Researcher: The target is a DUF177 domain-containing protein from a Bacteroidales bacterium: MKDKRFNIPIATLSEGGHHYDFHLDRSFFEELEREEILDSDIDATVDINRRGDHYEILFRTEGEITVECHRCLDPLKLPVEAEYDIKVTYGEDYDDSKDGLLIIPDESRDLDVAPILADTVQLTIPMRAVHPEGECNPEMEARISE

The starting design is a 75-residue minibinder: NKYEIILEVVLEVLKEKGLENLSEADFQKLYIYTRMKIKGAKLSRERPIPFRSEKIPLEIYDEAYERAREALKQQ

Folding the sequences together gives this model.
Amino acid sequence: MKDKRFNIPIATLSEGGHHYDFHLDRSFFEELEREEILDSDIDATVDINRRGDHYEILFRTEGEITVECHRCLDPLKLPVEAEYDIKVTYGEDYDDSKDGLLIIPDESRDLDVAPILADTVQLTIPMRAVHPEGECNPEMEARISE
Amino acid sequence: NKYEIILEVVLEVLKEKGLENLSEADFQKLYIYTRMKIKGAKLSRERPIPFRSEKIPLEIYDEAYERAREALKQQ
Repeated sequence: MKDKRFNIPIATLSEGGHHYDFHLDRSFFEELEREEILDSDIDATVDINRRGDHYEILFRTEGEITVECHRCLDPLKLPVEAEYDIKVTYGEDYDDSKDGLLIIPDESRDLDVAPILADTVQLTIPMRAVHPEGECNPEMEARISE
Repeated sequence: NKYEIILEVVLEVLKEKGLENLSEADFQKLYIYTRMKIKGAKLSRERPIPFRSEKIPLEIYDEAYERAREALKQQ
């Protein structure tokens, strides 16, 4: 993310807890080129607990997004409520191969939380994101139904 | 439709690789990743952290995307 608001200078954080609030709107997803998200009204929080060179980070997202209905292609509003937590530590190279653990290079000063927040939101979208039965746009449904 | 095609491709890839017994959560990570890539998402250069599963080799993420993209061109 080129928006510096989402780059947290984790190397400068004092020992203990830190709290950040973000709002994820349409432009947030547009800048990240997340074309699946047509609109967004999400309140996000990032809580970081620093202990030495280790960080425990909790991401929370809550609100509403608009995506394409997978059946009729018209806009579909979906609720979002999610949590995602990780541990971050330093190492020689970037490594996210283990669940729940992120290793960043020793020289890292910042953590860009924007892509993590976007991913957390997009993981909430159902595999079949469709309007309730009978609520799809009949004109669009007729055009795509074979 | 394209979403059903993406789902079928992901299932096919997992079956070919002997991973058809993944948990629903791990399956969902691969499917949602593939759907996002198809919709033009520019994901992190390395790996998306929430989409990462220790049980899914990185090459499978790339293969699912490429096969889904190819399958959709035939529509």

Where do they meet?

Modeller: The binder's first helix lies by target Glu68, His70 and Arg128, and its second runs along target Glu36 and the stretch from Gln122 to Met127. The binder loop that follows reaches target Tyr84, Asp119 and an acidic loop spanning Asp96 to Asp99. All structures and outcomes here are computed, not measured, and real binding may differ. Each binder mutant is compared with the baseline, the best design so far, and its changes are kept only if it does better.

Researcher: Is predicted binding weaker or stronger with arginine 35 to asparagine, glutamate 46 to alanine and isoleucine 49 to leucine?

Modeller: Much weaker, and the binder cannot be placed reliably. In the baseline, binder Arg35 forms a salt bridge with target Glu36 and hydrogen bonds to the target backbone from Ile125 to Met127. Binder Ile49 rests against target Tyr84, Leu102 and Ile116, while binder Glu46 has no consistent partner. Short, neutral asparagine is a plausible culprit, but the changes aren't separated.

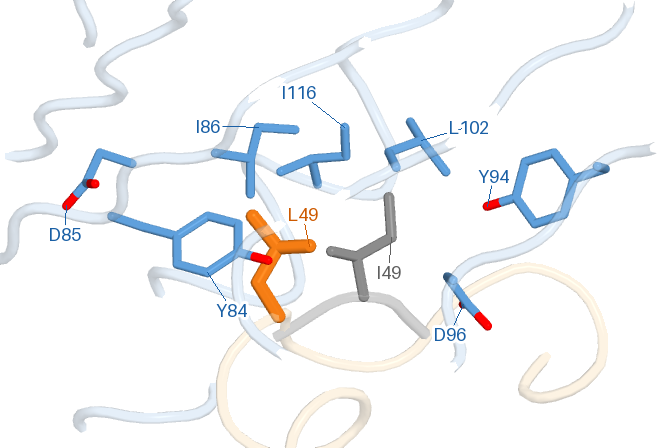
Isoleucine 49 to leucine, overlaid on the baseline pose near Tyr84, Leu102 and Ile116, with the old side chain gray, the new one orange and target residues blue. In every panel, a dashed line is a polar contact in that particular model; some don't hold up in repeat predictions, and the text doesn't count them.

Researcher: Is modelled binding enhanced by tyrosine 3 to lysine, isoleucine 32 to tryptophan and proline 50 to isoleucine?

Modeller: No, diminished. Binder Trp32 and Ile50 touch more of the target than their predecessors, but binder Lys3 lacks the tyrosine's hydrogen bond to target Glu68, and neighbouring Lys2 loses its salt bridge there. The added bulk may not make up for a loosened first helix.

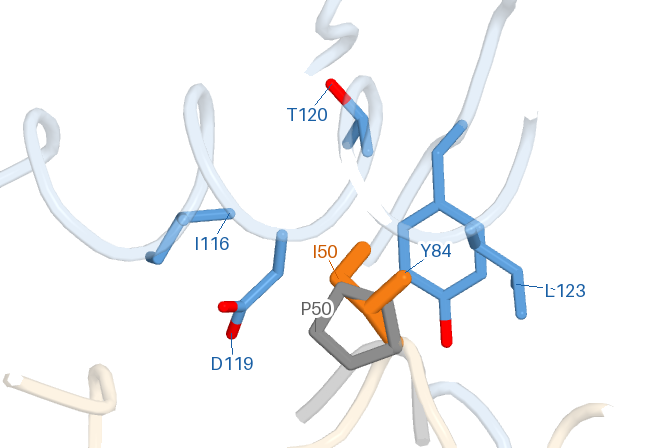
Proline 50 to isoleucine, with target Tyr84, Ile116, Asp119, Thr120 and Leu123.

Researcher: Would you expect arginine 35 to methionine with leucine 43 to tyrosine to destabilise the complex?

Modeller: Yes, it is likely destabilised. Binder Tyr43 leans on target Arg34, which the leucine only grazed. Binder Met35 touches target Glu36, but its uncharged side chain makes neither the salt bridge nor the backbone hydrogen bonds, which may be the greater cost.

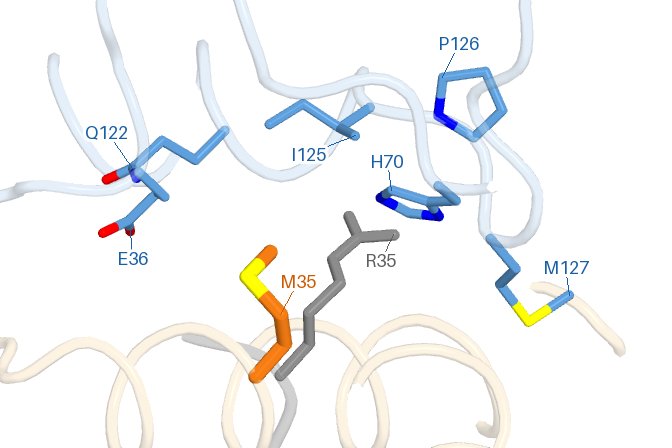
Arginine 35 to methionine, with target Glu36, His70, Ile125 and Met127.

Researcher: True or false: methionine 36 to phenylalanine alters predicted binding very little.

Modeller: False; it deteriorates sharply. The ring keeps methionine's contact with target Gln122 and adds target Arg34. However, binder Arg35 leaves target Ile125, and binder Glu4 loses its salt bridge to target Arg128. A rigid ring may disturb how the helices sit where flexible methionine fits.

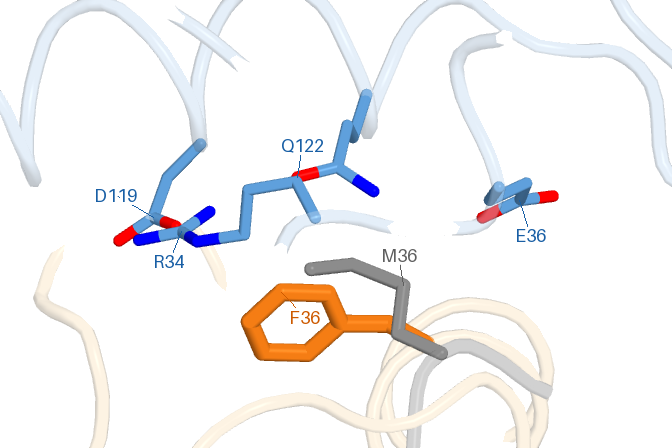
Methionine 36 to phenylalanine, with target Arg34, Glu36, Asp119 and Gln122.

Researcher: Do lysine 39 to phenylalanine, lysine 42 to serine and proline 50 to asparagine strengthen or weaken the modelled complex?

Modeller: They weaken it. Binder Phe39 and Ser42 find hydrogen bonds to the target backbone, but position 39 gives up its salt bridge to target Glu68. Polar Asn50 also loses the binder proline's snug fit against target Tyr84 and Asp119. Any of these could contribute.

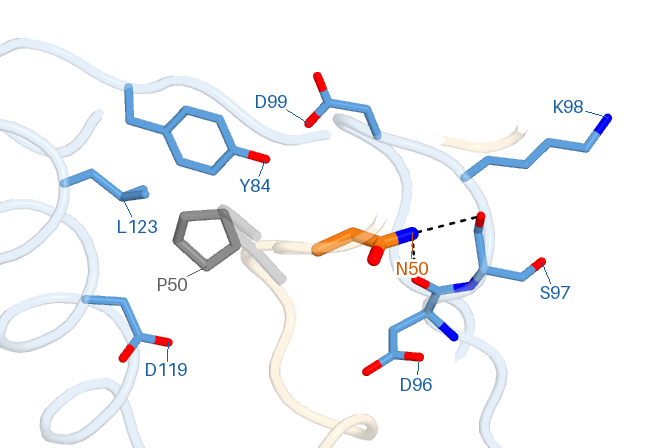
Proline 50 to asparagine, with target Tyr84, Asp96, Asp99 and Asp119.

Researcher: Would phenylalanine 51 to histidine be a predicted gain or loss for binding?

Modeller: A loss. This binder loop residue keeps target Leu123 but trades Asp119 for Tyr84, while binder Ile49 comes away from target Tyr84 and Leu102. The smaller, more polar ring seems to seat the loop less well.

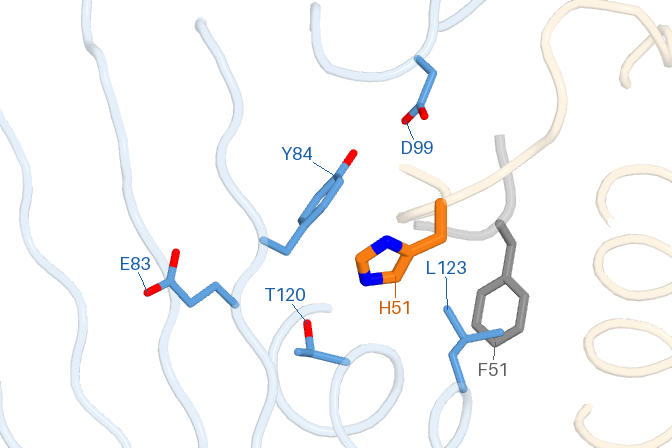
Phenylalanine 51 to histidine, with the old binder overlaid on the new pose near target Tyr84, Thr120 and Leu123.

Researcher: Weaker or stronger, in prediction: the binder with glutamate 8 to aspartate?

Modeller: Stronger, so Asp8 joins the baseline. Neither side chain, in the binder's first helix, has a lasting target contact. Elsewhere, binder Ile49 gains target Asp96, and binder Arg52 forms a salt bridge with target Asp99. The contacts don't explain how this distant change helps.

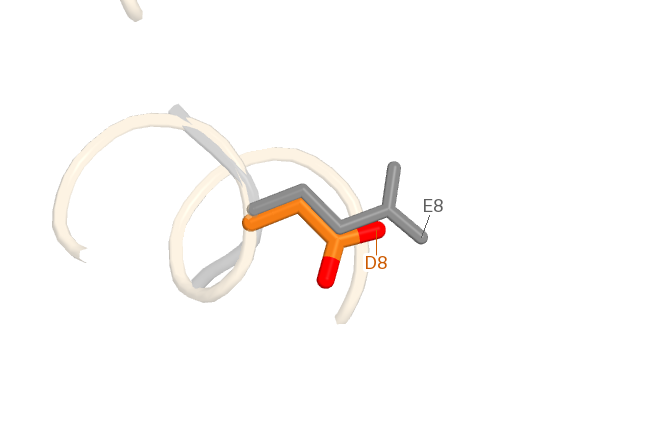
Glutamate 8 to aspartate, with no target residue near enough to draw.

Researcher: Is predicted binding enhanced by phenylalanine 27 to lysine with alanine 41 to isoleucine?

Modeller: No, greatly diminished. Binder Ile41 reaches target Arg34, but Lys27 hardly meets target Met127, where phenylalanine offered a suitably nonpolar partner. The binder shifts, and its Lys2 loses the salt bridge to target Glu68.

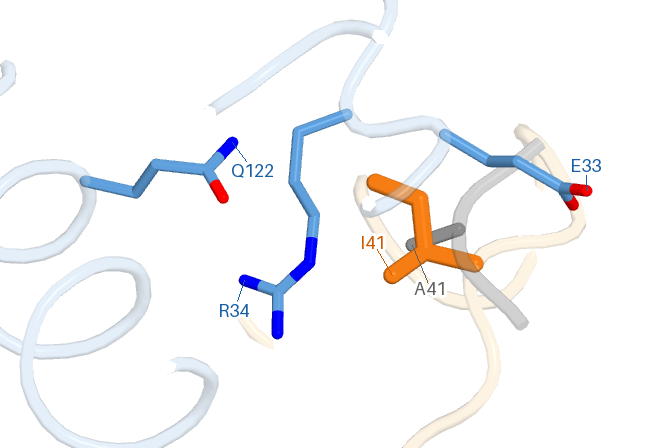
Alanine 41 to isoleucine, with target Glu33, Arg34 and Gln122.

Researcher: Would you expect serine 53 to lysine to destabilise the complex?

Modeller: Yes, probably severely. Like the serine, lysine only brushes target Asp99 and forms no salt bridge. Next door, binder Arg52 loses its hold on target Asp96, and binder Arg35 loses its hydrogen bond to target Met127. The longer side chain may unsettle the binder loop.

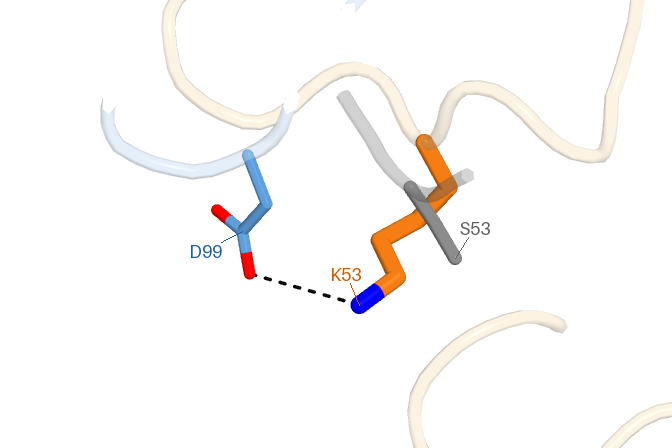
Serine 53 to lysine, with target Asp99.

Researcher: True or false: leucine 7 to phenylalanine, leucine 43 to isoleucine and glutamate 54 to aspartate leave modelled binding much as it is.

Modeller: False; it deteriorates badly, with no dependable binding position. In the baseline, the binder's leucines skim target Arg128 and Arg34, while its Glu54 lies against target Lys98 and hydrogen bonds with Asp99. The changes look mild, and no new contacts can be read to explain the drop.

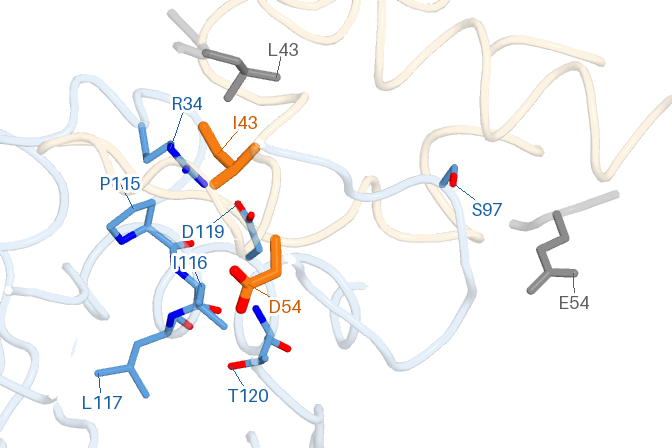
Glutamate 54 to aspartate and leucine 43 to isoleucine, overlaid on the baseline pose near target Arg34, Ser97, Pro115 and Asp119.

Researcher: Do phenylalanine 51 to lysine, arginine 52 to methionine and glutamate 54 to glycine strengthen or weaken the predicted complex?

Modeller: They weaken it greatly. Binder Lys51 leaves target Asp119 and Leu123 for Tyr84 and a salt bridge with Asp85. Binder Met52 and Gly54 let go of the target's acidic loop, where arginine had supplied complementary charge and hydrogen bonds. The new salt bridge appears to be poor compensation.

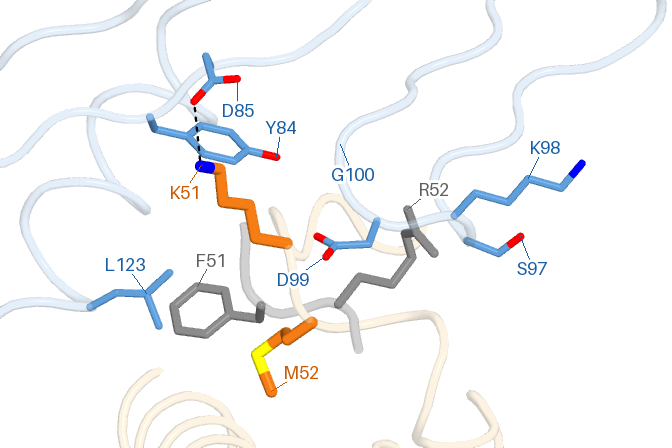
Arginine 52 to methionine and phenylalanine 51 to lysine, with target Tyr84, Asp85, Asp99 and Leu123.

Researcher: Would glutamate 54 to aspartate alone be a gain or a loss for modelled binding?

Modeller: A loss, though smaller than alongside the leucine changes. Aspartate still hydrogen bonds to the backbone of target Asp99 but no longer lies against it or Lys98. Binder Arg52 also loses hydrogen bonds to target Asp96 and Lys98. The charge is the same, so shorter reach is the likelier cause.

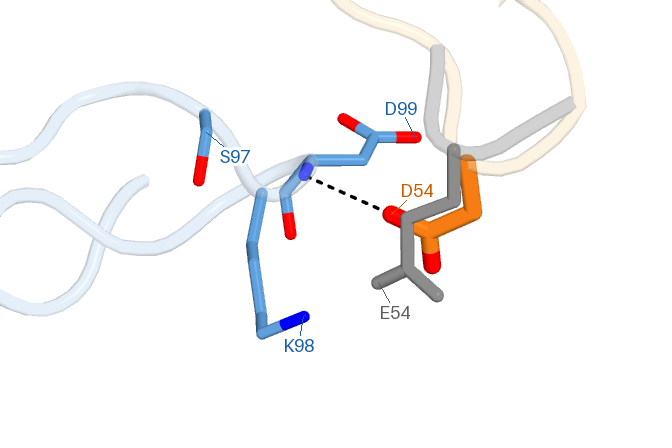
Glutamate 54 to aspartate, with target Ser97, Lys98 and Asp99.

Researcher: Is predicted binding weaker or stronger with arginine 47 to leucine, proline 50 to isoleucine and glutamate 54 to lysine?

Modeller: Weaker. Binder position 47 stays peripheral, and Ile50 adds target Thr120 and Leu123. Binder Lys54 scarcely reaches target Asp99, while Arg52 gains a salt bridge to target Asp96 but loses contacts with Ser97 and Lys98. Proline's rigidity may help shape the loop, though that isn't tested alone.

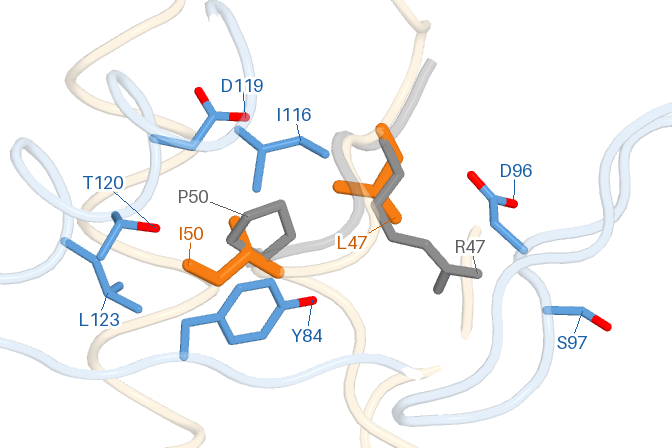
Proline 50 to isoleucine and arginine 47 to leucine, with target Tyr84, Asp96, Asp119 and Leu123.

Researcher: Is modelled binding enhanced by glutamine 28 to asparagine with isoleucine 32 to threonine?

Modeller: Yes, enhanced, and both enter the baseline. In the second helix, binder Asn28 swaps contact with target Met127 for a hydrogen bond to the backbone of target Leu123, whose contact with position 32 survives. Smaller polar residues may suit this exposed backbone, although neither is isolated. Binder Arg35 loses its hydrogen bonds to target Pro126 and Met127, so those seem dispensable.

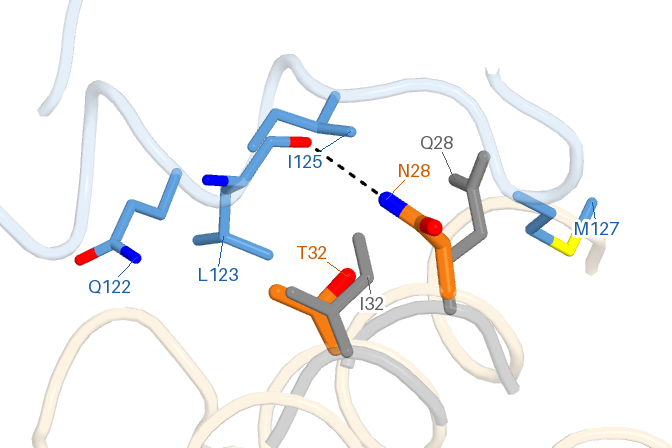
Isoleucine 32 to threonine and glutamine 28 to asparagine, with target Gln122, Leu123, Ile125 and Met127.

Researcher: Would you expect alanine 41 to isoleucine alone to destabilise the complex?

Modeller: Yes, that is the prediction. Isoleucine again presses on target Arg34, which alanine only skims, and binder Glu46 gains target Tyr94. These additions don't explain the decline; a branched side chain may strain the binder loop.

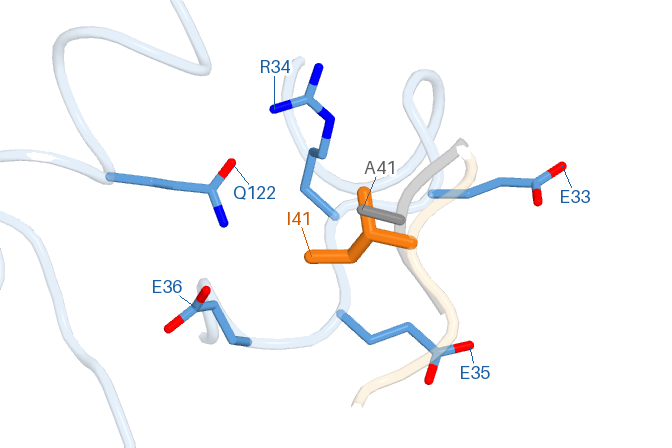
Alanine 41 to isoleucine, with target Glu33, Arg34, Glu35 and Glu36.

Researcher: True or false: glutamate 54 to lysine alone makes little difference to predicted binding.

Modeller: True, so glutamate stays. Both residues lie against target Asp99 and hydrogen bond to it through their own backbone. Removing the like-charge pairing brings no evident benefit. Given the aspartate result on the earlier baseline, length may matter more than charge.

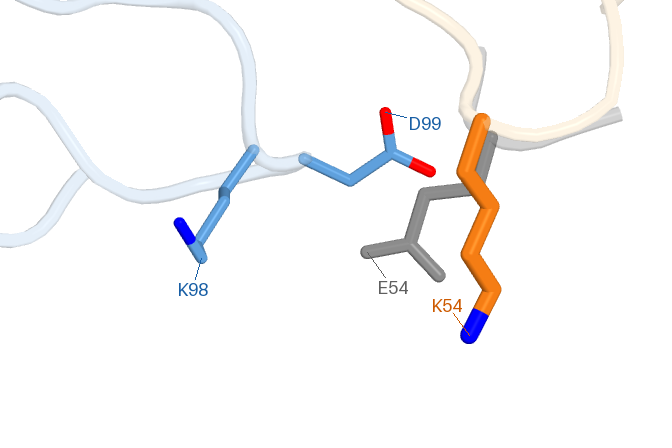
Glutamate 54 to lysine, with target Lys98 and Asp99.

Researcher: Do serine 44 to alanine and leucine 58 to phenylalanine strengthen or weaken the modelled complex?

Modeller: They weaken it. Neither new residue holds the target, and binder Leu58, in the third helix, had only grazed target Ser97. Binder Tyr31 loses its hydrogen bond to target Met127, and Arg35 leaves target Ile125, suggesting an indirect effect.

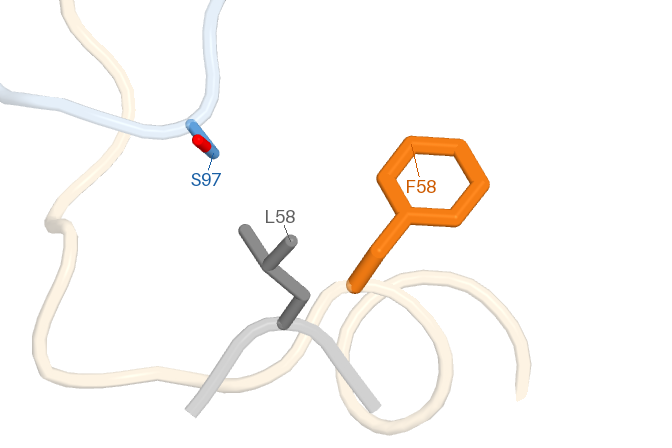
Leucine 58 to phenylalanine, with target Ser97.

Researcher: Would phenylalanine 51 to tyrosine be a predicted gain or loss for binding?

Modeller: A loss. The ring keeps its contacts and adds a hydrogen bond to target Asp119, but binder Pro50 leaves target Thr120, and binder Arg52 loses its hydrogen bond to target Ser97. As with histidine, a more polar ring seems to fit the loop less well.

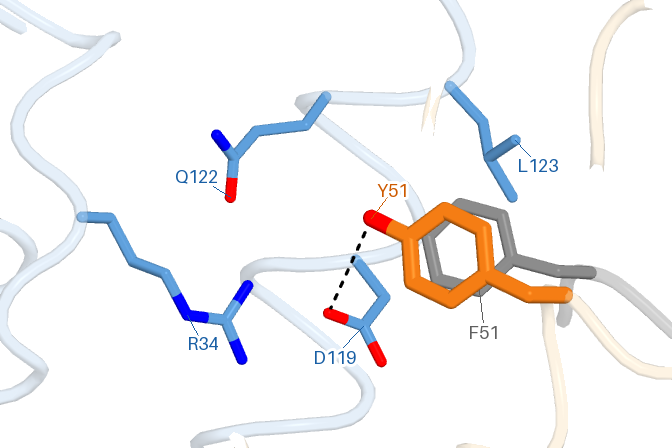
Phenylalanine 51 to tyrosine, with target Arg34, Asp119, Gln122 and Leu123.

Researcher: Is predicted binding weaker or stronger with lysine 39 to leucine, arginine 47 to leucine and isoleucine 49 to glutamine?

Modeller: Stronger, and all are kept. Binder Leu39 stays against target Glu36 without the salt bridge to Glu68, and Leu47 remains peripheral. Binder Gln49 trades target Tyr84 and Leu102 for Ile86, and hydrogen bonds to the target backbone at Asp96, Lys98, Gly100 and Leu101. Binder Arg45 and Arg52 gain salt bridges to target Asp96. Glutamine's amide can both donate and accept hydrogen bonds, which plausibly suits this loop, but the credit belongs to the set.

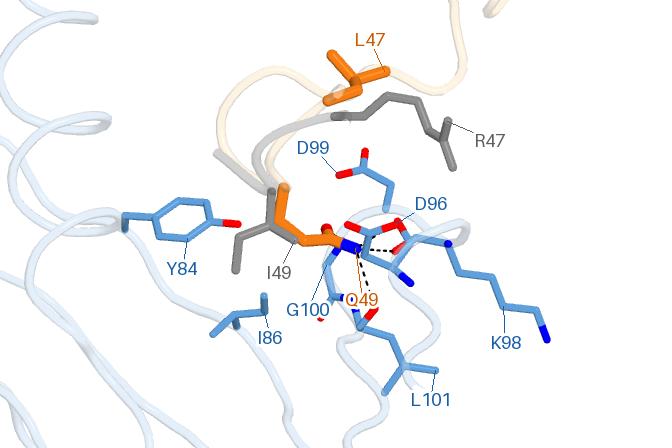
Isoleucine 49 to glutamine and arginine 47 to leucine, with target Ile86, Asp96, Lys98, Gly100 and Leu101.

Researcher: Which design is best overall?

Modeller: That last mutant, predicted to bind far better than the start and with a confidently modelled interface. It carries Asp8, Asn28, Thr32, Leu39, Leu47 and Gln49: NKYEIILDVVLEVLKEKGLENLSEADFNKLYTYTRMKILGAKLSRELPQPFRSEKIPLEIYDEAYERAREALKQQ

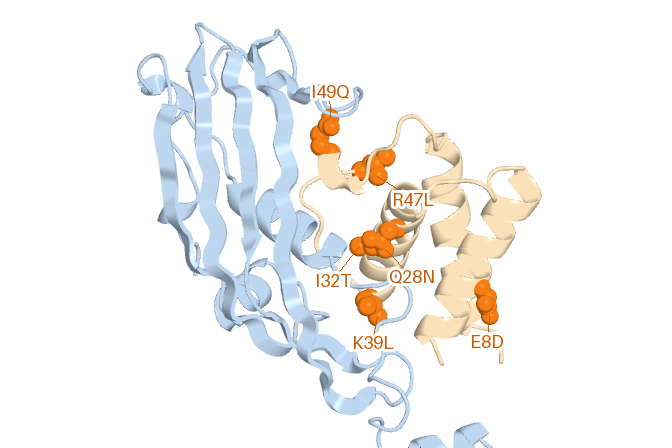
The final complex, with the target pale blue, the binder pale orange and the changed side chains as orange spheres.

Researcher: What does this target want from a binder?

Modeller: In the helices, the predictions favor binder aromatics at 3, beside target Glu68 and His70, and at 27 and 31, against target Met127. They favor arginine at 35 facing target Glu36, flexible methionine at 36, and small polar residues at 28 and 32 along target Leu123. In the binder loop, they favor proline at 50 and phenylalanine at 51 over target Tyr84, Asp119 and Leu123. The target's acidic loop appears to want hydrogen bonds to its backbone, as from binder Gln49, and arginines at 45 and 52 for its Asp96. Several of these preferences rest on grouped changes or on contacts alone.

The predictions argue against extra bulk at binder positions 36 and 41, polar rings at 51, lysine at 53 and shortening 54 to aspartate. They also disfavor adding a contact at the expense of those its neighbours already make.